The starting design is a 93-residue minibinder that lays its strands and loops against a DUF3168 domain-containing protein from Lysobacter.

Target: MAEPTPTWALLERIAARLADIRTDGGYRTDIGSAVALEPVQHAEPDVPGLTLAALGVQRDTQKPHGQHRLLQAMVEATLPAHLHDAHARAHAIAADVEDALDAWIPLPQALPLQVEDIVFLDRPEGLAVVAVQVTLTVRYRR

Starting design: HRRRYDVDARAVNVNAGPDAPVRVLPTIYPDENDENRYFVRLRLIDQSGGRPKLATFIVAVDIVGDRARERVRLRDRDGQTYEVEMDFTRIPD

Folding the sequences together gives this model.
């Protein structure tokens, strides 16, 4: 493919931004070392990781920006439940994701990214994974 | 050496009408404390309100054979009710 679609270009920029989440970059965690963009398989990871996936694209009906589109996406962090302070680590990861992405402009044709929701998923006893979901939107001009 | 299953799932939004399908992305995990119990993380992407809306649920299922079917009714924090049907098929060792 000679050039990426607008949504794929946005997702690649978001994934690259998530990859900057490192303690030597001033963040709380090093979760950026394990970022997967739209992975084909969702095997249970043996280390903490981030998954970035698109949820959908819609027409933006707000008129000041013309023929804009709205990309909705999710960043999901998973980590093994047996890690020391696994739940606290999940909260730190969510904060790092929000710090990296909220109000950040991913491409010149995009408006600042908005972090919409952060959900810490329940973990029943016996489930070996801690998970948190961060939903986001990006308005962009086609 | 734990049994593994494929899961196929489908869902409807009961509040949006009898034929309002919802996209479902299931992921199955073993229960580390019970060899016959599994957790299914259900990511429901509901476009019935015009915008994609994510609702995520974790449900527990007991599976001992080569096949199983489960049907659940789930309510999100916005009051939307989803009816989800899951088919499980054992993956060969």
């Amino acid at each position: 493919m000679a050039e990426p679609t607008p949504t794929w270009a946005l997702l690649e920029r978001i994934a690259a931004r998530l990859a900057d989440i490192r303690t030597d970059g001033g963040y709380r965690t090093d979760i950026g070392s394990a970022v997967a963009l739209e992975p084909v398989q969702h095997a249970e990871p043996d280390v903490p990781g981030l998954t970035l996936a698109a949820l959908g694209v819609q027409r933006d009906t707000q008129k000041p920006h013309g023929q804009h589109r709205l990309l909705q996406a999710m960043v999901e962090a998973t980590l093994p439940a047996h890690l020391h302070d696994a739940h606290a680590r999940a909260h730190a990861i969510a904060a790092d994701v929000e710090d990296a992405l909220d109000a950040w402009i991913p491409l010149p044709q995009a408006l600042p990214l908005q972090v919409e929701d952060i959900v810490f998923l329940d973990r029943p006893e016996g489930l070996a994974v801690v998970a948190v979901q961060v939903t986001l939107t990006v308005r962009y001009r086609r | 050496h734990r049994r593994r299953y494929d899961v196929d799932a489908r869902a409807v939004n009961v509040n949006a009408g009898p034929d309002a399908p919802v996209r479902v992305l299931p992921t199955i995990y073993p229960d580390e404390n019970d060899e016959n119990r599994y957790f299914v993380r259900l990511r429901l992407i509901d476009q019935s309100g015009g915008r994609p809306k994510l609702a995520t649920f974790i449900v527990a299922v007991d599976i001992v054979g080569d096949r199983a079917r489960e049907r659940v009714r789930l309510r999100d924090r916005d009051g939307q009710t989803y009816e989800v049907e899951m088919d499980f098929t054992r993956i060969p060792d």

The binder's Tyr29, Glu32, Phe39 and Ile58 gather around the target's loop from Leu121 to Ala128. Its Arg41, Arg43, Ile45 and Thr56 meet the target's strands, and its loop from Gly50 to Pro52 lies by the target's Gln58. All structures and binding changes here come from computer prediction, not laboratory measurement. Each mutant is built on and compared with the working design, the best so far.

## Mutant 1

Q: The binder's Ile58 rests against the target's Pro124. How does arginine in its place look for predicted binding?

A: Very poor; predicted binding deteriorates sharply. No reliable pose emerges. A long, charged side chain probably suits this nonpolar spot badly.

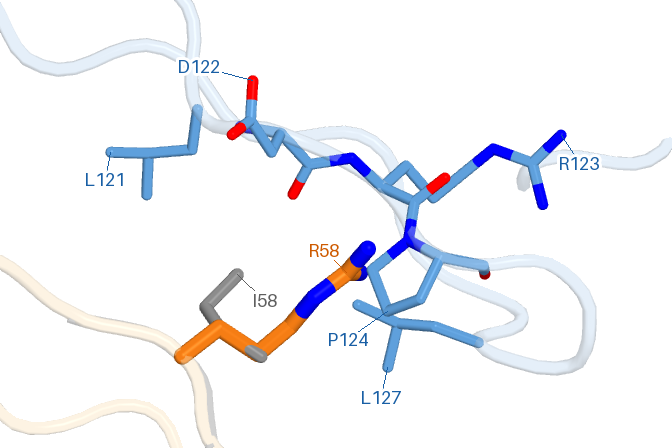
Arginine in place of Ile58, overlaid on the earlier pose near the target's Pro124 and Leu127, with the old side chain gray, the new orange and target residues blue. Here and below, any dashes link polar atoms that lie close in one sampled model; only those that persist from model to model count as bonds in the text.

## Mutant 2

Q: The binder's Glu32 touches the target's Gly126 and Ala128, hydrogen bonding to Gly126 backbone to backbone. Is predicted binding diminished with valine in its place?

A: No; it is predicted to be enhanced. Valine keeps the bond and packing with Gly126, though not Ala128. A compact nonpolar group may fit this loop better than a charge. Val32 joins the working design.

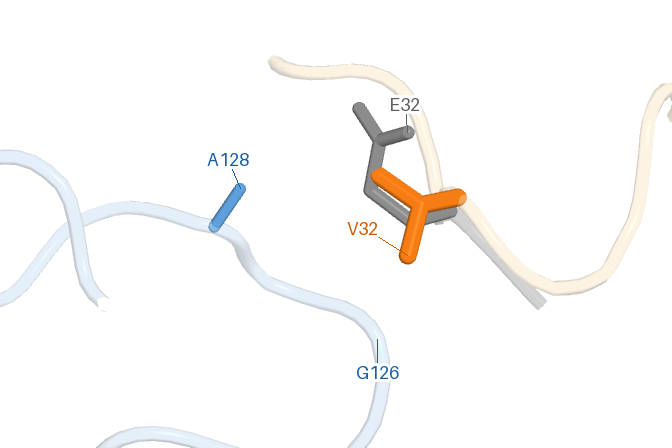
Valine in place of Glu32, by the target's Gly126 and Ala128.

## Mutant 3

Q: The binder's Leu54 lies against the target's Met74. If the working design acquires phenylalanine there, which way would predicted binding move?

A: Downward, most likely. The ring meets the target's Leu55, Gln72 and Thr135 instead, and the binder's Pro52 loses its backbone hydrogen bond to Gln72. The extra bulk may disturb the fit.

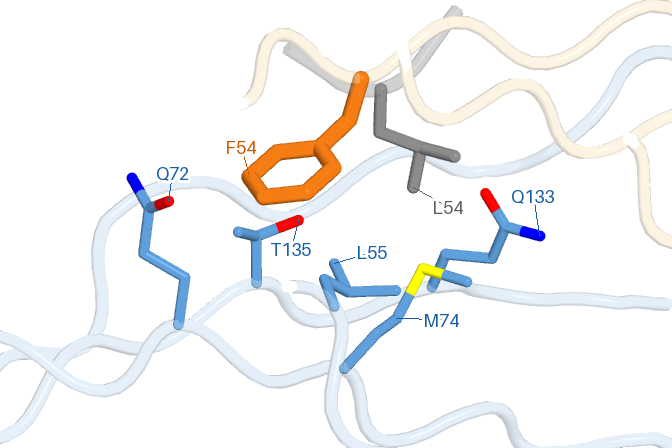
Phenylalanine in place of Leu54, among the target's Leu55, Gln72, Met74 and Thr135.

## Mutant 4

Q: The binder's Arg43 touches the target's Met74 and forms a salt bridge with its Glu76. Is predicted binding preserved, improved or reduced with phenylalanine in its place?

A: Reduced, in the prediction. The ring contacts the target's Leu55, Met74 and Gln133 but cannot pair with Glu76, a plausible cost. The binder's Pro52 also loses its hydrogen bond, and its Leu54 leaves Met74.

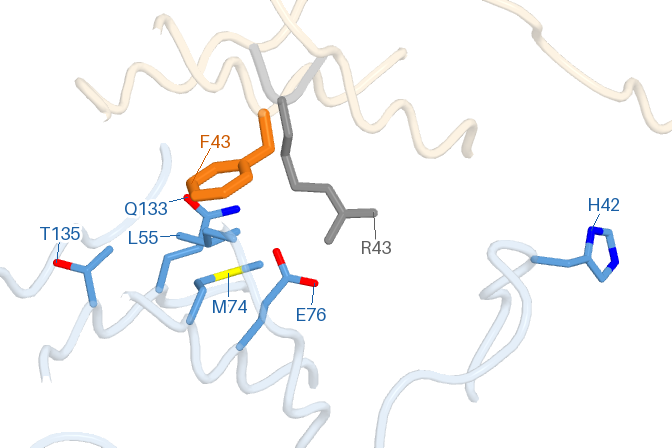
Phenylalanine in place of Arg43, near the target's Met74 and Glu76.

## Mutant 5

Q: The binder's Val32 packs against and backbone-bonds to the target's Gly126. Is serine in its place predicted to make the binder stickier?

A: No, likely less sticky. Serine keeps the backbone bond and adds a hydrogen bond to Gly126, but loses the packing. Nonpolar contact seems worth more here.

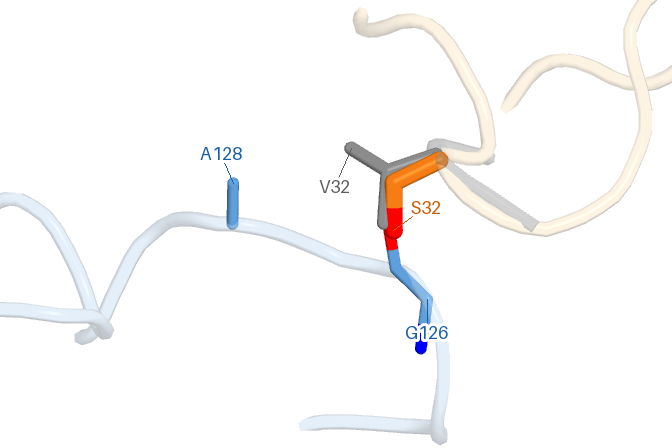
Serine in place of Val32, by the target's Gly126 and Ala128.

## Mutant 6

Q: The binder's Phe39 covers the target's Pro124, Gly126 and Leu127, and its Leu54 meets the target's Met74. How does tyrosine in place of Phe39, with arginine in place of Leu54, look?

A: Very poor; predicted binding falls steeply. Tyrosine keeps the same partners, while arginine trades Met74 for a salt bridge with the target's Asp117. Arginine is the likelier culprit, though neither mutation is isolated.

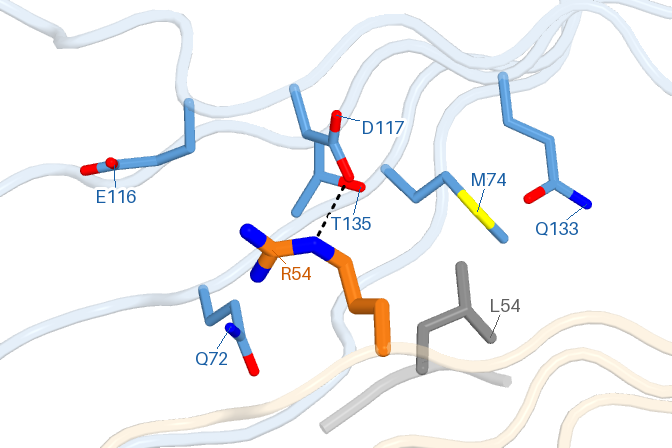
Arginine in place of Leu54, near the target's Met74 and Asp117.

## Mutant 7

Q: Is predicted binding diminished with serine in place of the binder's Leu54, which contacts the target's Met74?

A: Yes, greatly diminished in the model. Serine only grazes the target's Thr135, and the binder's Arg43 and Pro52 lose their bonds to the target's Glu76 and Gln72. New contacts elsewhere apparently cannot replace leucine's nonpolar support.

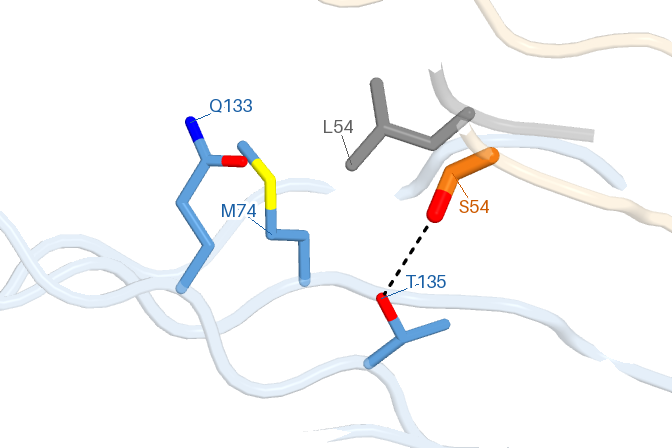
Serine in place of Leu54, near the target's Met74 and Thr135.

## Mutant 8

Q: The binder's Gln47 brushes the target's Gln58, and its Leu54 touches the target's Met74. With methionine in place of Gln47 and arginine in place of Leu54, which way would predicted binding move?

A: Far downward, most likely. Methionine finds no lasting partner. Arginine bonds to the target's Asp117, Gln133 and Thr135, yet Met74 contact disappears. Both mutants with Arg54 fare badly, suggesting that polar bonds are a poor substitute there.

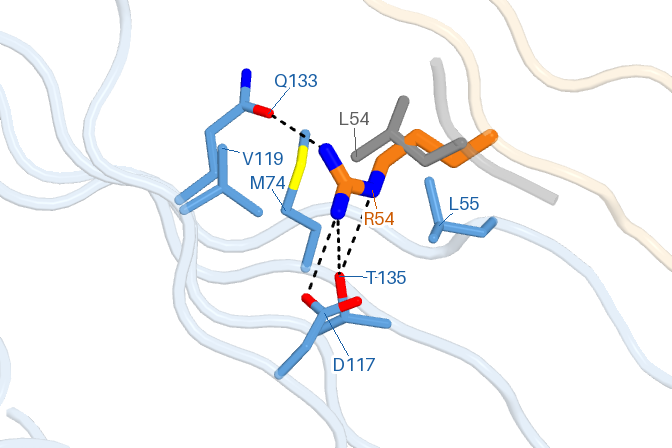
Arginine in place of Leu54, among the target's Asp117, Gln133 and Thr135.

## Mutant 9

Q: The binder's Arg43 engages the target's Met74 and Glu76, while its Gly50 skims the target's Gln58. Is predicted binding preserved, improved or reduced with alanine in place of Arg43 and threonine in place of Gly50?

A: The model has it reduced. Threonine still only skims Gln58, and alanine makes no stable contact. Losing arginine's reach probably matters, but the mutations are not separated.

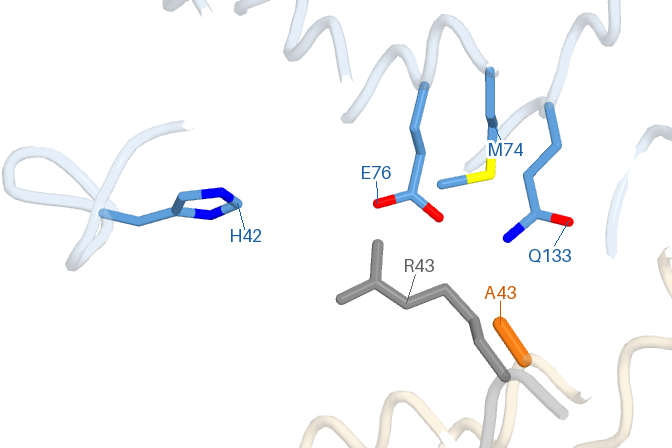
Alanine in place of Arg43, near the target's Met74 and Glu76.

## Mutant 10

Q: The binder's Val32 lies on the target's Gly126, their backbones hydrogen bonded. Is proline in its place predicted to make the binder stickier?

A: No, likely far less sticky. The model finds no convincing pose. Proline lacks a backbone NH and restricts the loop's shape, either of which could break the pairing.

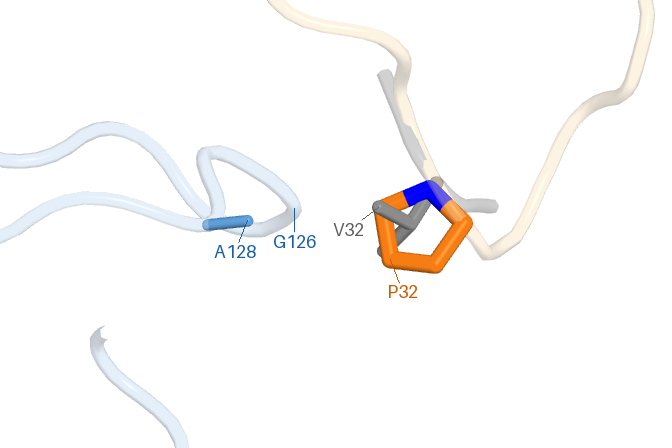
Proline in place of Val32, with the target's Gly126 and Ala128.

## Mutant 11

Q: How does glycine look in place of the binder's Arg43, partner to the target's Met74 and Glu76?

A: Poor; predicted binding deteriorates. Glycine holds no consistent contact, and the binder's Pro52 loses its bond to the target's Gln72. Position 43 appears to need a side chain that reaches Glu76.

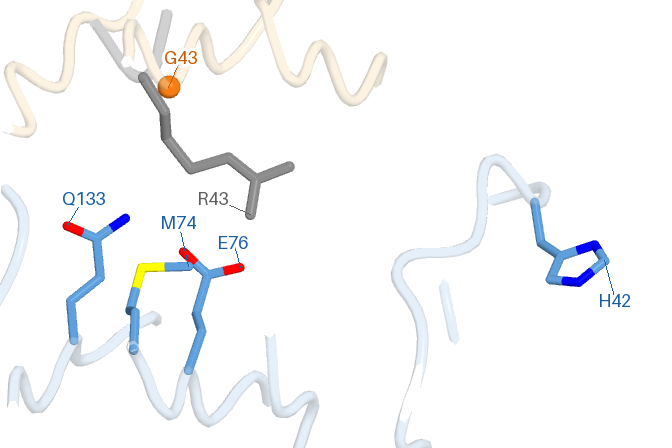
Glycine in place of Arg43, near the target's Met74 and Glu76.

## Mutant 12

Q: The binder's Leu54 meets the target's Met74, and its Ile58 the target's Pro124 and Leu127. Is predicted binding diminished with alanine in place of Leu54 and histidine in place of Ile58?

A: Yes, the prediction is weaker. Alanine scarcely reaches Met74, while histidine contacts the target's Leu121 and Leu127 but leaves Pro124. Either loss of packing could be responsible.

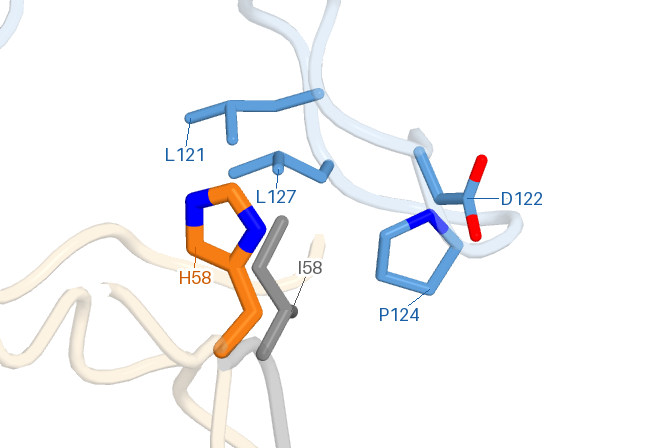
Histidine in place of Ile58, near the target's Leu121, Pro124 and Leu127.

## Mutant 13

Q: The binder's Phe39 sits on the target's Pro124, Gly126 and Leu127. If the working design acquires arginine there, which way would predicted binding move?

A: Steeply downward, most likely. Arginine keeps Leu127 and hydrogen bonds to the backbone of the target's Glu125, but gives up Pro124 and Gly126. This loop seems to prefer a flat ring.

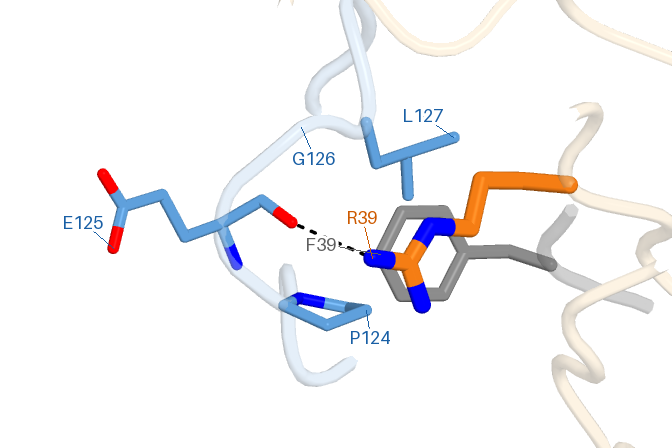
Arginine in place of Phe39, against the target's Pro124 to Leu127.

## Mutant 14

Q: The binder's Pro52 touches the target's Leu55, Gly56, Gln58 and Gln72, with a backbone hydrogen bond to Gln72. Is predicted binding preserved, improved or reduced with alanine in its place?

A: Improved, by prediction. Alanine retains only the Leu55 contact and the Gln72 bond, and the binder's Arg43 leaves the target's Met74. The contacts do not explain the gain; perhaps the loop relaxes. Ala52 joins the working design.

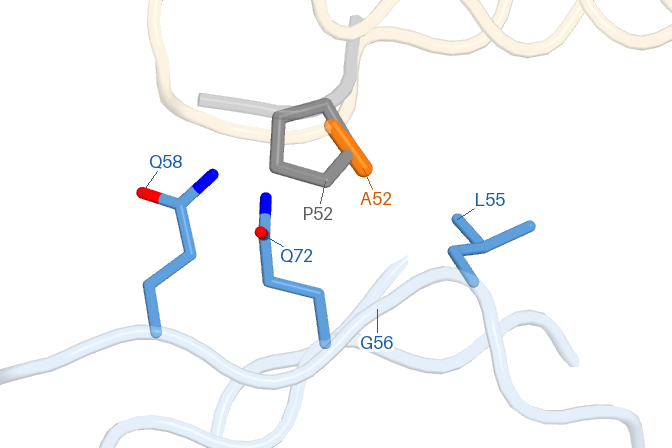
Alanine in place of Pro52, by the target's Leu55 and Gln72.

## Mutant 15

Q: The binder's Thr27 grazes the target's His42, and its Arg43 pairs with the target's Glu76. Is arginine in place of Thr27, with tyrosine in place of Arg43, predicted to make the binder stickier?

A: Yes, likely stickier. Arg27 leans on His42 and hydrogen bonds to the backbone of the target's Ala43. Tyr43 packs against the target's Met74 and Glu76 and hydrogen bonds to Glu76, which phenylalanine cannot do. The binder's Arg41 swaps Glu76 for the backbone of the target's Asp122. Either mutation may drive the gain, and both join the working design.

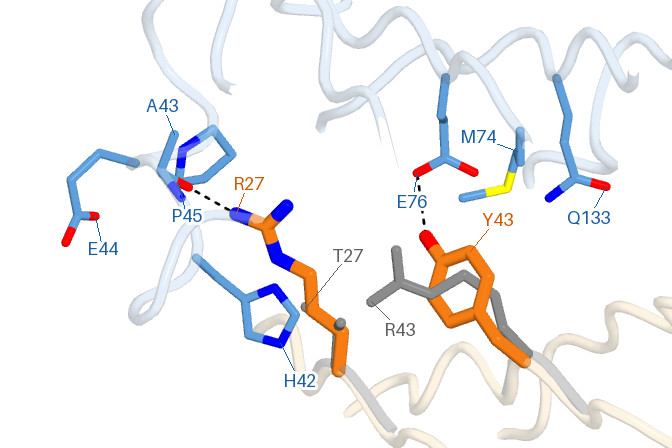
Arginine in place of Thr27 and tyrosine in place of Arg43, with the target's His42, Ala43, Met74 and Glu76.

## Mutant 16

Q: The binder's Asn33 brushes the target's Glu125 and Gly126, and its Phe39 covers the target's Pro124, Gly126 and Leu127. How does glutamate in place of Asn33, with aspartate in place of Phe39, look?

A: Very poor; predicted binding drops heavily. No dependable pose appears. Losing the ring and adding negative charge near Glu125 could both contribute.

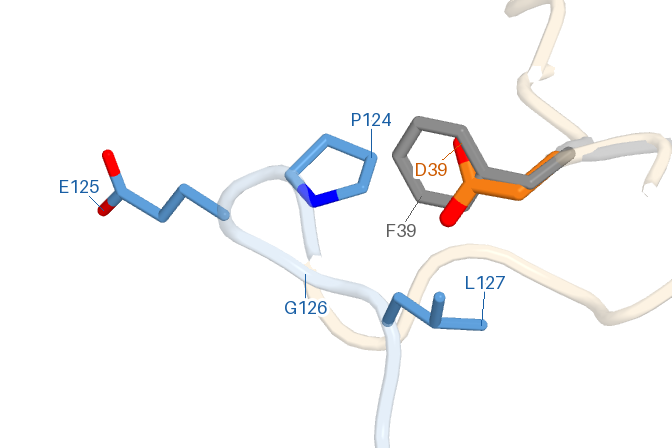
Aspartate in place of Phe39, overlaid on the earlier pose by the target's Pro124 to Leu127.

## Mutant 17

Q: Is predicted binding diminished with tryptophan in place of the binder's Phe39, which lies over the target's Pro124, Gly126 and Leu127?

A: No, it is predicted to stay about the same. Tryptophan keeps Pro124 and Leu127, suggesting that a larger ring can serve. The binder's Arg27 shifts from the target's His42 and Ala43 to its Glu76. The working design keeps Phe39.

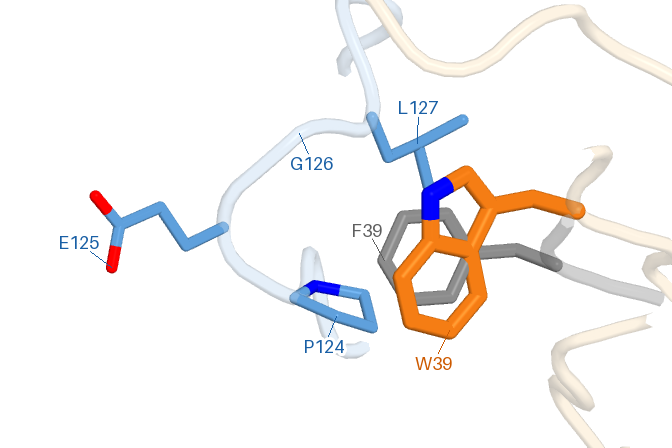
Tryptophan in place of Phe39, against the target's Pro124 to Leu127.

## What the predictions favor

The best design is mutant 15, carrying Arg27, Val32, Tyr43 and Ala52. It has a confidently modelled interface and far better predicted binding than the start.

Final design: HRRRYDVDARAVNVNAGPDAPVRVLPRIYPDVNDENRYFVRLYLIDQSGGRAKLATFIVAVDIVGDRARERVRLRDRDGQTYEVEMDFTRIPD

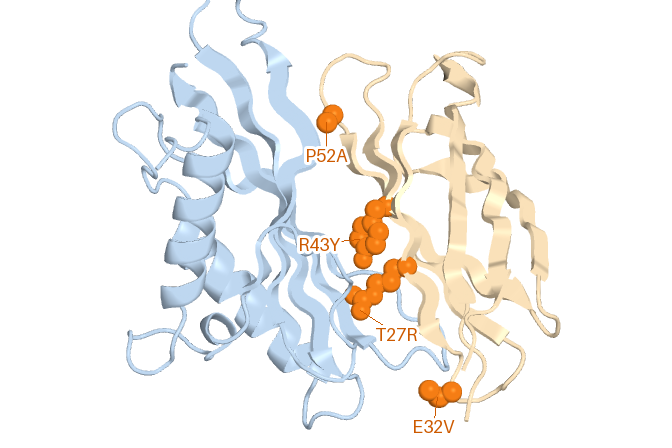
The final complex, with the target pale blue, the binder pale orange and side chains that differ from the start as orange spheres.

Against the target's Pro124 to Leu127 loop, the predictions favor nonpolar binder residues: phenylalanine or tryptophan at 39, isoleucine at 58, and valine at 32 with its backbone bond to Gly126. They disfavor arginine at 39 or 58, and serine or especially proline at 32.

On the target's strands, they favor leucine at binder position 54, beside Met74, over bulkier, smaller or charged replacements. Binder position 43 does best with a side chain that bonds to the target's Glu76, either arginine or tyrosine, the latter tested only alongside Arg27; phenylalanine and glycine fall short. At binder position 52, alanine is preferred to proline and keeps the backbone bond to the target's Gln72. Throughout, the predictions warn against giving up close nonpolar packing just to gain a polar bond.